# Minibinder replacements against Ferrovum FliJ

The target is the flagellar protein FliJ from Ferrovum, or possibly one domain of it. The site considered here spans two helical stretches and a loop near the N-terminus.

Target sequence: MTRPFPLEILKTLSQQRNNHAARHLGQMNQNCLAEQKKLDLLTQFRADYQARYQAATLEGRELDTLANFRNFLARLDEAVRQQRTVVELAERQVQNSQITVTETHRQVQSMEALEQRHLTQEHLEESRAEQKMVDEQNGQRVARKQMEVE

Starting minibinder, 68 residues: SSDDDEEDEEEEARAIKEAAKAVKKAQKMAKKGDKKGAKKLLIKQLNKLPPVIEFNKNGKPRLKIVLA

In silico complex, binder last:
Amino acid sequence: MTRPFPLEILKTLSQQRNNHAARHLGQMNQNCLAEQKKLDLLTQFRADYQARYQAATLEGRELDTLANFRNFLARLDEAVRQQRTVVELAERQVQNSQITVTETHRQVQSMEALEQRHLTQEHLEESRAEQKMVDEQNGQRVARKQMEVE
Amino acid sequence: SSDDDEEDEEEEARAIKEAAKAVKKAQKMAKKGDKKGAKKLLIKQLNKLPPVIEFNKNGKPRLKIVLA
Repeated sequence: MTRPFPLEILKTLSQQRNNHAARHLGQMNQNCLAEQKKLDLLTQFRADYQARYQAATLEGRELDTLANFRNFLARLDEAVRQQRTVVELAERQVQNSQITVTETHRQVQSMEALEQRHLTQEHLEESRAEQKMVDEQNGQRVARKQMEVE
Repeated sequence: SSDDDEEDEEEEARAIKEAAKAVKKAQKMAKKGDKKGAKKLLIKQLNKLPPVIEFNKNGKPRLKIVLA
């Protein structure tokens, strides 16, 4: 029976960390998509209000009404700028999560490589022990035959 | 090239022994109830291994000393 891999706990930990990183990346991707959809909606509202403001200007609406349009458009502009920052932060989270997936995957690969070398060394030692036992049996058989002849 | 393989194997064996000692220490910590400390030690050891593990031209992993 081969000896256990001394770093088995580290291999298991590396697999768990990679699995967690992959799930976290999925969560960050979904969050990024949701924030982008919010940006798209805000951009659409701003475009619609700009068109309404232009129409109100051409119709000669009251100055108080046009001022209200312009004030609301300024608030929409600020909301769009703020949402772009939120999207940029979400994109950074995706990038950081991808780095973590890559790093944890390398850790899994390193543990699998060390485990494979451990198994190869254990099989080599097992083969040497088997050959040594065969050689000892053959030596005893030869020595017994020599004594019987004499 | 056989000299390079011998140096790689000696460095690897030392690093594996150090990692195995850390695993045994973490197991003792967990038995005493310090599971958070044990996990931190294992994560620290695991983070050391991936940055220092390279594969040589024969496909064997080796460890390198990395300055902090």

On FliJ, the loop supplies Phe5, Pro6 and Leu7. One helical stretch of the site runs from Ile9 to Arg17, and the other from Arg106 to His118.

All structures and outcomes here come from computation rather than measurement. Each candidate is built on the current lead, the best design so far, and compared with it.

## I16Y, R62W and I65V

This variant, set against the starting design, is predicted to be a stronger binder. The start has no reliable placement on FliJ, whereas the new Tyr16, in the binder's first helix, rests against target Phe5, Pro6, Leu7 and Leu114. On the binder's second strand, Trp62 makes no lasting contact and Val65 only grazes target Thr102.

An aromatic ring covering a nonpolar patch is a plausible explanation, although no replacement is tested alone. The candidate becomes the current lead.

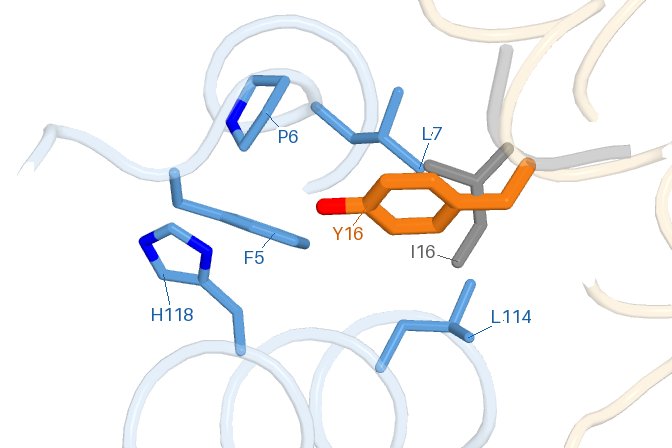
I16Y, with the old side chain in gray, the new one in orange, and target Phe5, Pro6, Leu7, Leu114 and His118 in blue. Each close-up shows one of several predicted models, with close polar atoms joined by dashes; the description keeps to bonds found in a majority of the models.

## Y16K and L46F

With this pair, the binder is modelled as holding FliJ far more loosely. In the lead, Tyr16 covers the nonpolar patch, while Leu46, in the second helix, sits among target Leu10, Leu13, Ser14 and Met111. The candidate cannot be placed with confidence and is dropped. A charge on the patch and a bulky ring between the target helices could both contribute.

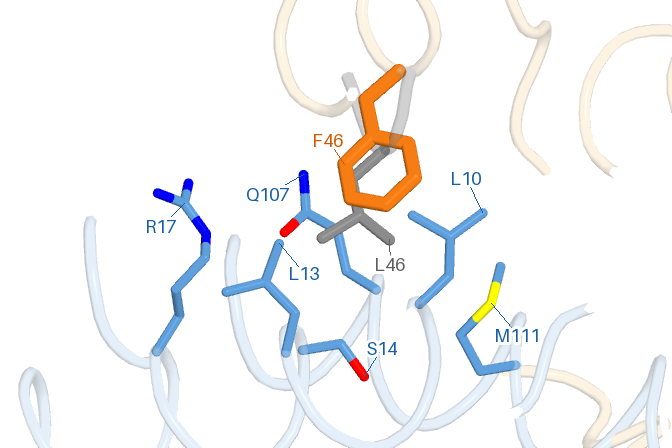
L46F overlaid on the earlier pose, with target Leu10, Leu13, Ser14, Arg17, Gln107 and Met111.

## A20R, L42V and I53F

With these replacements in place, the binder is expected to bind much worse. The lead's Leu42 lies against target Leu10 and Leu13, while its Ala20 and Ile53 just brush target Leu7 and Gln109, respectively. No dependable complex emerges for the candidate, so the lead stands. Shortening residue 42 may open a gap, but the other changes could matter as much.

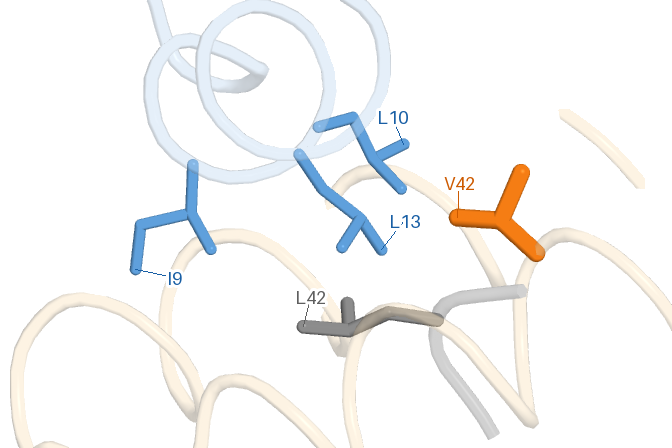
L42V overlaid on the earlier pose, with target Ile9, Leu10 and Leu13.

## V23M, Q27I and L46F

This candidate is a large predicted regression from the current lead. Beforehand, binder Val23 meets target Leu10, binder Gln27 meets target Ile9, and binder Leu46 spans both target helices. Afterwards the binding arrangement is uncertain, perhaps because larger side chains at 23 and 46 crowd target Leu10. None of the changes is kept.

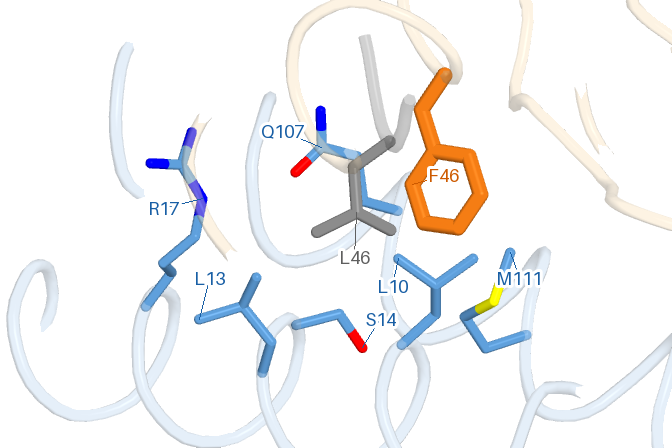
L46F superposed on the earlier pose, beside target Leu10, Leu13, Ser14, Arg17, Gln107 and Met111.

## A20S and L42H

If these replacements are introduced, predicted binding weakens sharply. Both put polar groups beside leucines: binder position 20 borders target Leu7, and position 42 faces target Leu10 and Leu13. Burying such groups without hydrogen-bond partners is costly, which may explain why the candidate finds no settled position. The lead is unchanged.

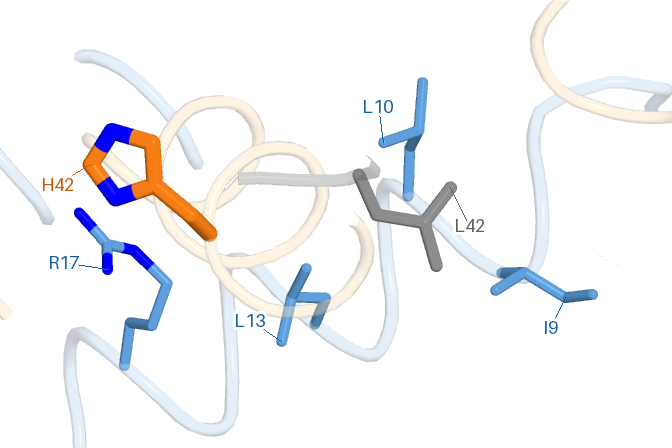
L42H overlaid on the earlier pose, with target Ile9, Leu10, Leu13 and Arg17.

## L46F

The L46F variant, set against the current lead, is a weaker binder in the prediction and is not kept. Leucine's fit among target Leu10, Leu13, Ser14 and Met111 gives way to an uncertain placement of the whole binder. Here the replacement is isolated. Since phenylalanine is also hydrophobic, the likely difficulty is the size and shape of its rigid ring.

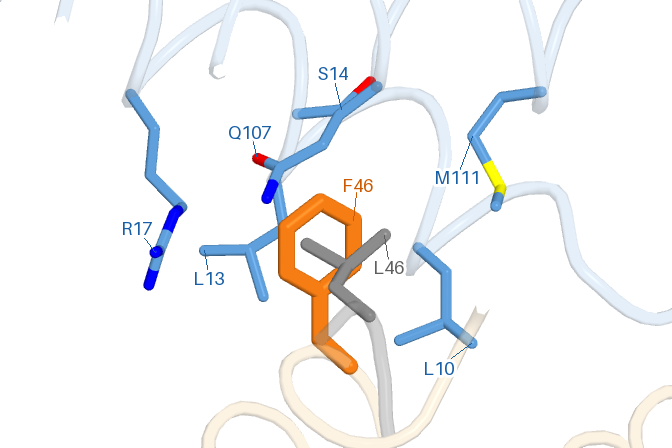
L46F with target Leu10, Leu13, Ser14, Arg17, Gln107 and Met111.

## V52Y

With V52Y, the binder is modelled as holding FliJ about as tightly as the current lead does. Val52, on the binder's first strand, touches target Ala113 and Leu114. Tyrosine instead lies against target Arg106, the binder shifts, and its Glu12 gains contact with target Arg117. This looks like an even trade, and the lead keeps valine.

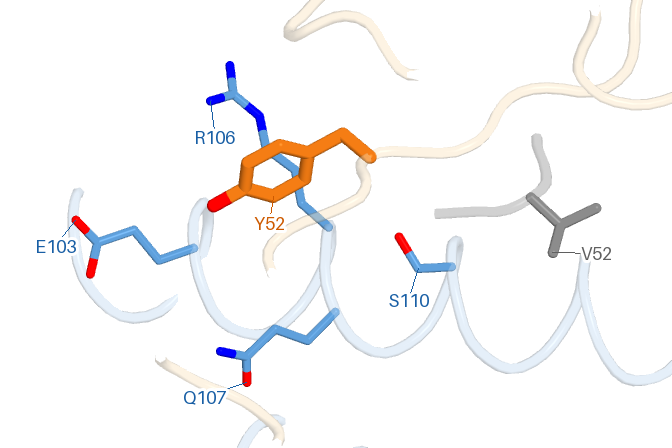
V52Y with target Glu103, Arg106, Gln107 and Ser110, the old binder overlaid on the new pose.

## L42Y and V52S

With this pair in place, the binder is expected to bind far worse. The lead's Leu42 covers target Leu10 and Leu13, and its Val52 covers target Ala113 and Leu114. The candidate has no convincing docked arrangement and is set aside. Making both contacts more polar, one bulkier and one smaller, may disturb too much nonpolar packing at once.

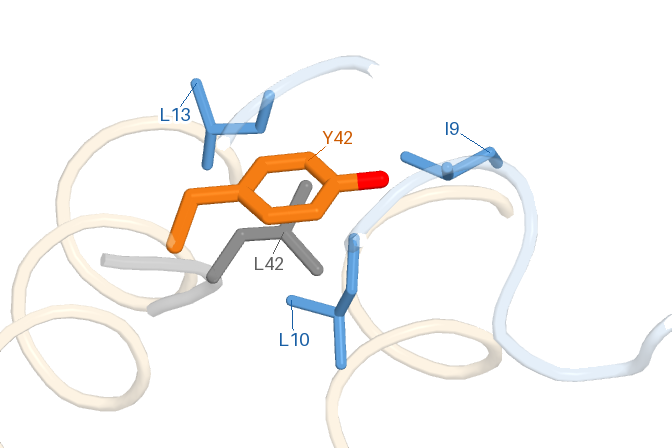
L42Y overlaid on the earlier pose, with target Ile9, Leu10 and Leu13.

## L46I and V66H

This candidate shows essentially no predicted change from the current lead. Binder Ile46 retains target Leu10, Leu13 and Ser14 but exchanges Met111 for Gln107. Binder position 66 has no persistent contact in either form.

As the binder shifts, its Leu42 gains target Ile9, while its Tyr16 and Val52 lose target Leu114. A side chain of leucine's size seems tolerable at 46, though neither replacement is adopted.

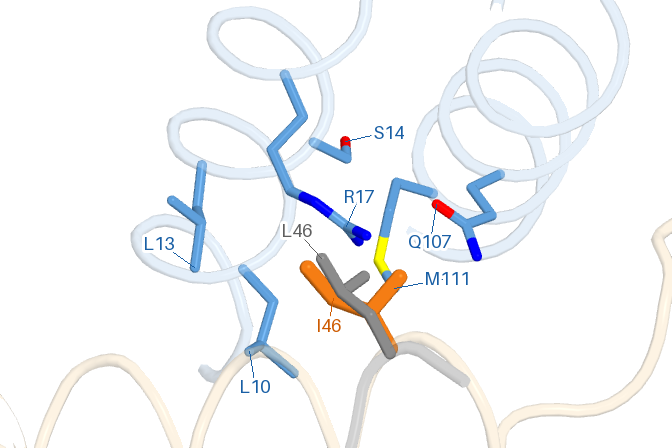
L46I with target Leu10, Leu13, Ser14, Arg17, Gln107 and Met111.

## E9D, Q27W and I43V

If these replacements are made, computed binding weakens greatly. In the lead, Gln27 leans on target Ile9 and Ile43 on target Arg17, while binder Glu9 has no regular partner. The candidate's position on FliJ is unresolved, and the lead stands. Tryptophan may be too large beside target Ile9, but its effect cannot be separated from the others.

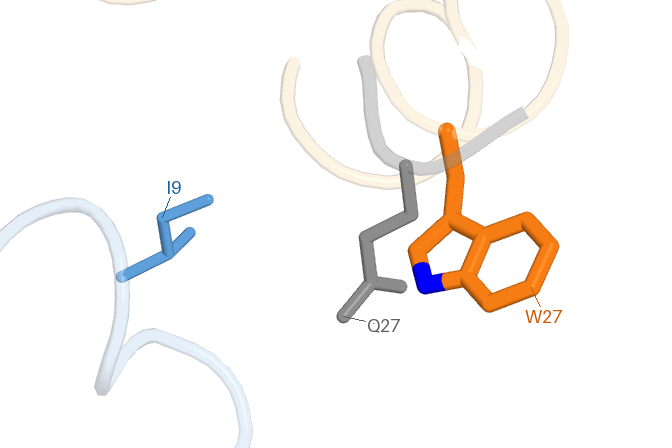
Q27W with target Ile9.

## K39L and L46F

This variant, set against the current lead, is predicted to be a much weaker binder. The lead's Lys39 only skims target Leu13, which its Leu46 also contacts. The candidate lacks a trustworthy placement, so a nonpolar residue at 39 apparently does not compensate for phenylalanine at 46. Both changes are discarded.

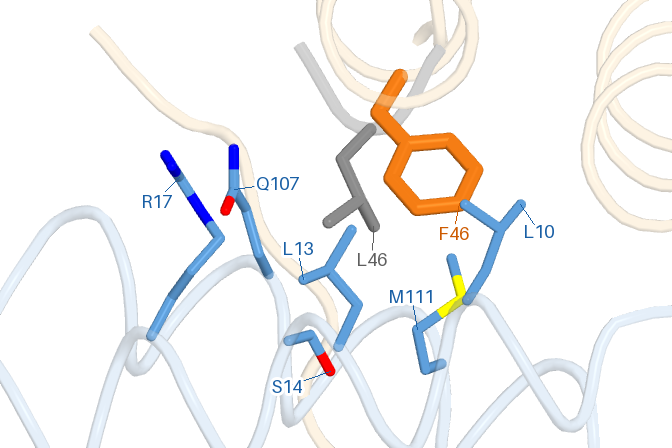
L46F laid onto the earlier pose, among target Leu10, Leu13, Ser14, Arg17, Gln107 and Met111.

## V23M and L46V

With this pair, the modelled hold on FliJ is far looser. Binder Val23 and Leu46 both meet target Leu10 in the lead, and no clear binding mode remains after the change. Valine may be too short to span the target helices, or methionine too long at 23. The lead carries on unchanged.

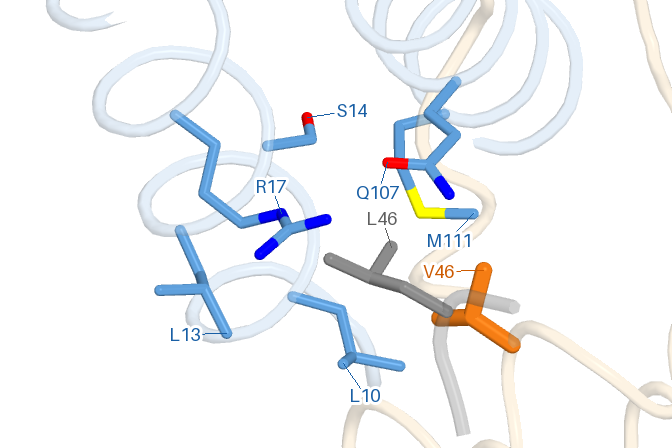
L46V overlaid on the earlier pose, with target Leu10, Leu13, Ser14, Arg17, Gln107 and Met111.

## I43D

With I43D in place, the binder is expected to bind about the same. Isoleucine's packing against target Arg17 becomes a salt bridge and a backbone hydrogen bond. The binder shifts, bringing its Leu46 against that arginine and redirecting its Asn47 hydrogen bond there from target Gln107. Binder Leu42 trades target Leu13 for Ile9, and binder Val52 loses target Leu114.

The new polar bonds may only offset the lost packing and the cost of shedding water. The lead keeps isoleucine.

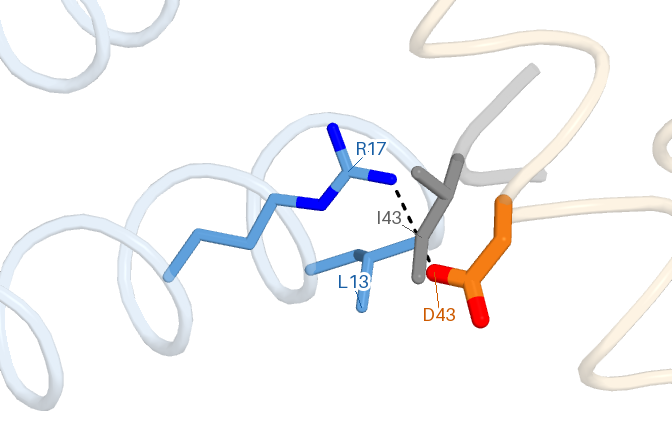
I43D with target Leu13 and Arg17.

## P50L

This candidate is a large predicted improvement on the current lead. Pro50, on the binder's first strand, has no stable contact, whereas leucine reaches target Gln107. The binder resettles: its Leu42 moves from target Leu13 to Ile9, its Ile43 from target Arg17 to Leu13, and its Leu46 gains target Arg17. Binder Asn47 loses its hydrogen bond to target Gln107.

The gain belongs to P50L, and may reflect added packing, release of proline's backbone constraint, or both. This becomes the current lead.

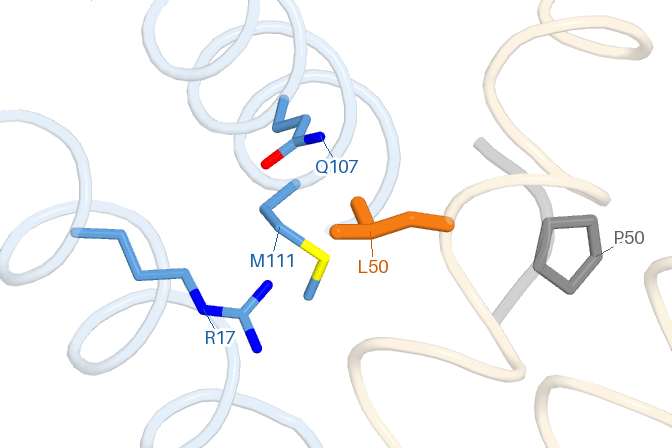
P50L with target Arg17, Gln107 and Met111, the old binder overlaid on the new pose.

## A13R and E54V

If this pair is introduced, predicted binding improves. Binder Glu54 lightly touches target Gln107 and Ser110 beforehand, but Val54 has no consistent contact, and neither does position 13 before or after.

The binder shifts so that its Glu12, Val23 and Leu42 gain target Leu114, Leu7 and Leu13, respectively. Its Tyr16, Ile43 and Leu46 lose target Phe5, Leu13 and Arg17, in that order. These exchanges do not clearly explain the gain. Both replacements pass into the current lead.

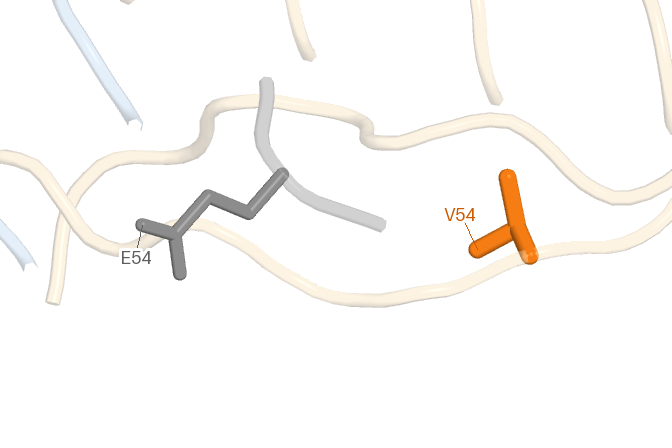
E54V, with the old binder overlaid on the new pose and no target residue near enough to draw.

## Y16F, N47D and L49K

This variant, set against the current lead, is computed to be a far weaker binder. Binder Phe16 keeps target Pro6, Leu7 and Leu114 and adds Phe5. Binder Asp47 replaces a hydrogen bond to target Gln107 with a salt bridge to Arg17, and binder Lys49 gives up leucine's slight contact with target Leu10, Ser110 and Met111.

Elsewhere, backbone hydrogen bonds form with target Gln107 and Ser110, and binder Leu50 reaches target Met111. However, binder Val23, Leu46 and Pro51 lose target Leu7, Met111 and Arg106, respectively. Lost packing and new charges near a nonpolar surface may outweigh the added bonds. The lead stands.

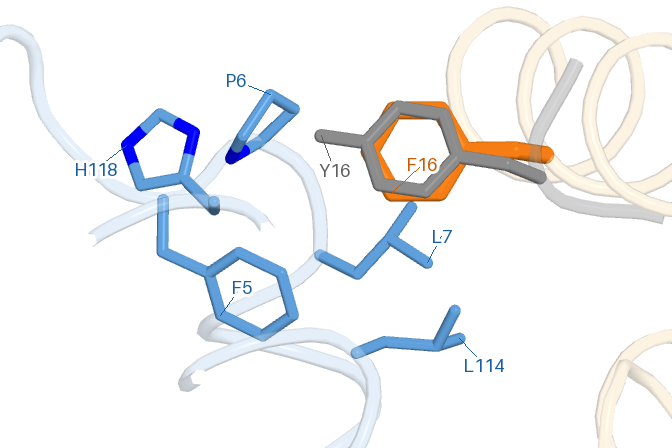
Y16F with target Phe5, Pro6, Leu7, Leu114 and His118.

## Y16I, N47K and V65I

With these replacements in place, the binder is expected to bind worse. Binder Ile16 holds target Leu114 but loses Pro6 and Leu7, and binder Val23 also parts from target Leu7. Lysine at 47 gives up the hydrogen bond to target Gln107 and sits near the like charge of Arg17. Binder Ile65 preserves valine's contacts with target Ser110 and Leu114.

Reduced loop coverage and charge repulsion are both plausible causes. Nothing is carried forward.

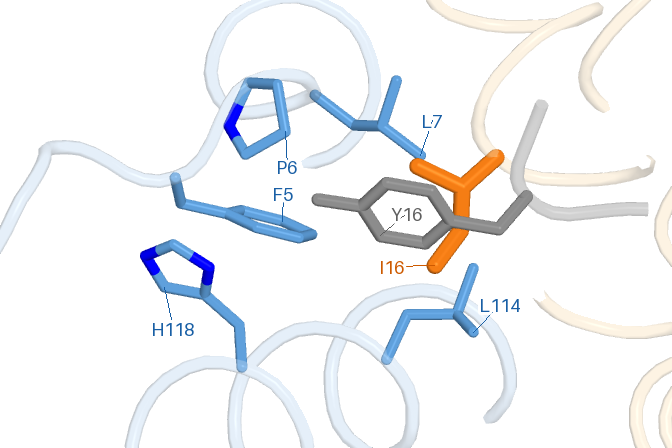
Y16I with target Phe5, Pro6, Leu7, Leu114 and His118.

## Y16S, A20L and P51D

With this set, the binder is modelled as holding FliJ much more loosely. Binder Ser16 scarcely reaches target Leu7 and Leu114, although binder Leu20 now covers target Pro6 and Leu7. Aspartate at 51 loses proline's contact with target Arg106.

The binder also shifts, rearranging its second helix's contacts around target Leu13 and Arg17 and separating its Val23 from target Leu7. The added leucine apparently cannot make up for the combined losses, and the lead is retained.

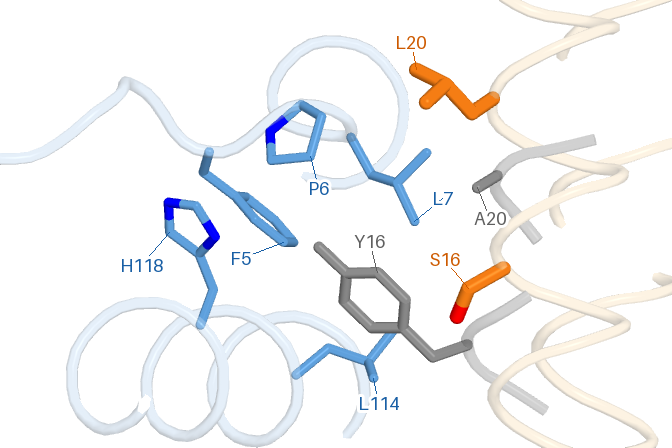
Y16S and A20L with target Phe5, Pro6, Leu7, Leu114 and His118.

## L46M

This candidate is a predicted regression from the current lead and is not kept. Methionine preserves contact with target Leu10, Leu13, Ser14 and Gln107 but loses Met111, which binder Leu49 picks up. Binder Tyr16 regains target Phe5.

Losing target Met111 is an incomplete explanation, because the earlier Ile46 candidate also loses it without an overall penalty. Flexible, unbranched methionine may simply fit this space less snugly.

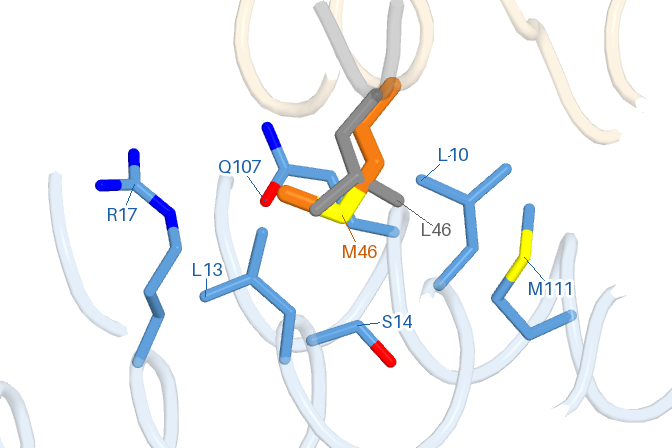
L46M with target Leu10, Leu13, Ser14, Arg17, Gln107 and Met111.

## The design with A13R, I16Y, P50L, E54V, R62W and I65V

The best design overall is the lead established by A13R and E54V. It has a confidently modelled interface and is predicted to bind far better than the start.

Final sequence: SSDDDEEDEEEERRAYKEAAKAVKKAQKMAKKGDKKGAKKLLIKQLNKLLPVIVFNKNGKPWLKVVLA

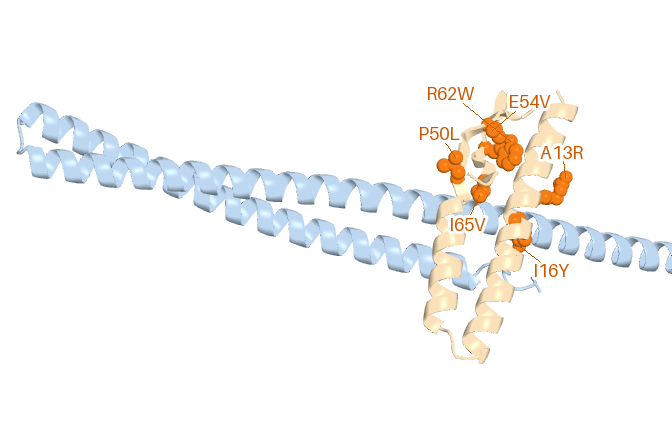
The whole final complex, with the target in pale blue, the binder in pale orange, and side chains that differ from the start as orange spheres.

## What FliJ wants from a binder

The predictions favor a closely fitted, largely nonpolar face. On the binder's first helix, Tyr16 links target Pro6 and Leu7 to Leu114, while binder Ala19, Val23 and Gln27 together cover target Leu7, Ile9 and Leu10. An aromatic ring at 16 preserves that reach, although this position is never varied alone.

On the second helix, the predictions favor leucine at 42 and 46, facing target Leu10 and Leu13, with isoleucine apparently tolerated at 46. Position 43 accepts isoleucine or aspartate beside target Arg17, and the binder's neutral Asn47 hydrogen-bonds to target Gln107.

On the strands, leucine is strongly favored over proline at 50, even though it is not among the final design's main contacts. Binder Pro51 meets target Arg106, and binder Val65 meets target Ser110 and Leu114. Target Arg117 is held by packing from binder Trp62, a backbone hydrogen bond from Leu63 and a salt bridge from the first helix's Glu12.

The predictions disfavor phenylalanine or methionine at 46, each tested alone. Combined replacements also suggest, less certainly, avoiding nonaromatic residues at 16, bulkier residues at 23 and 27, smaller or more polar residues at 42, and new charges at 47, 49 and 51.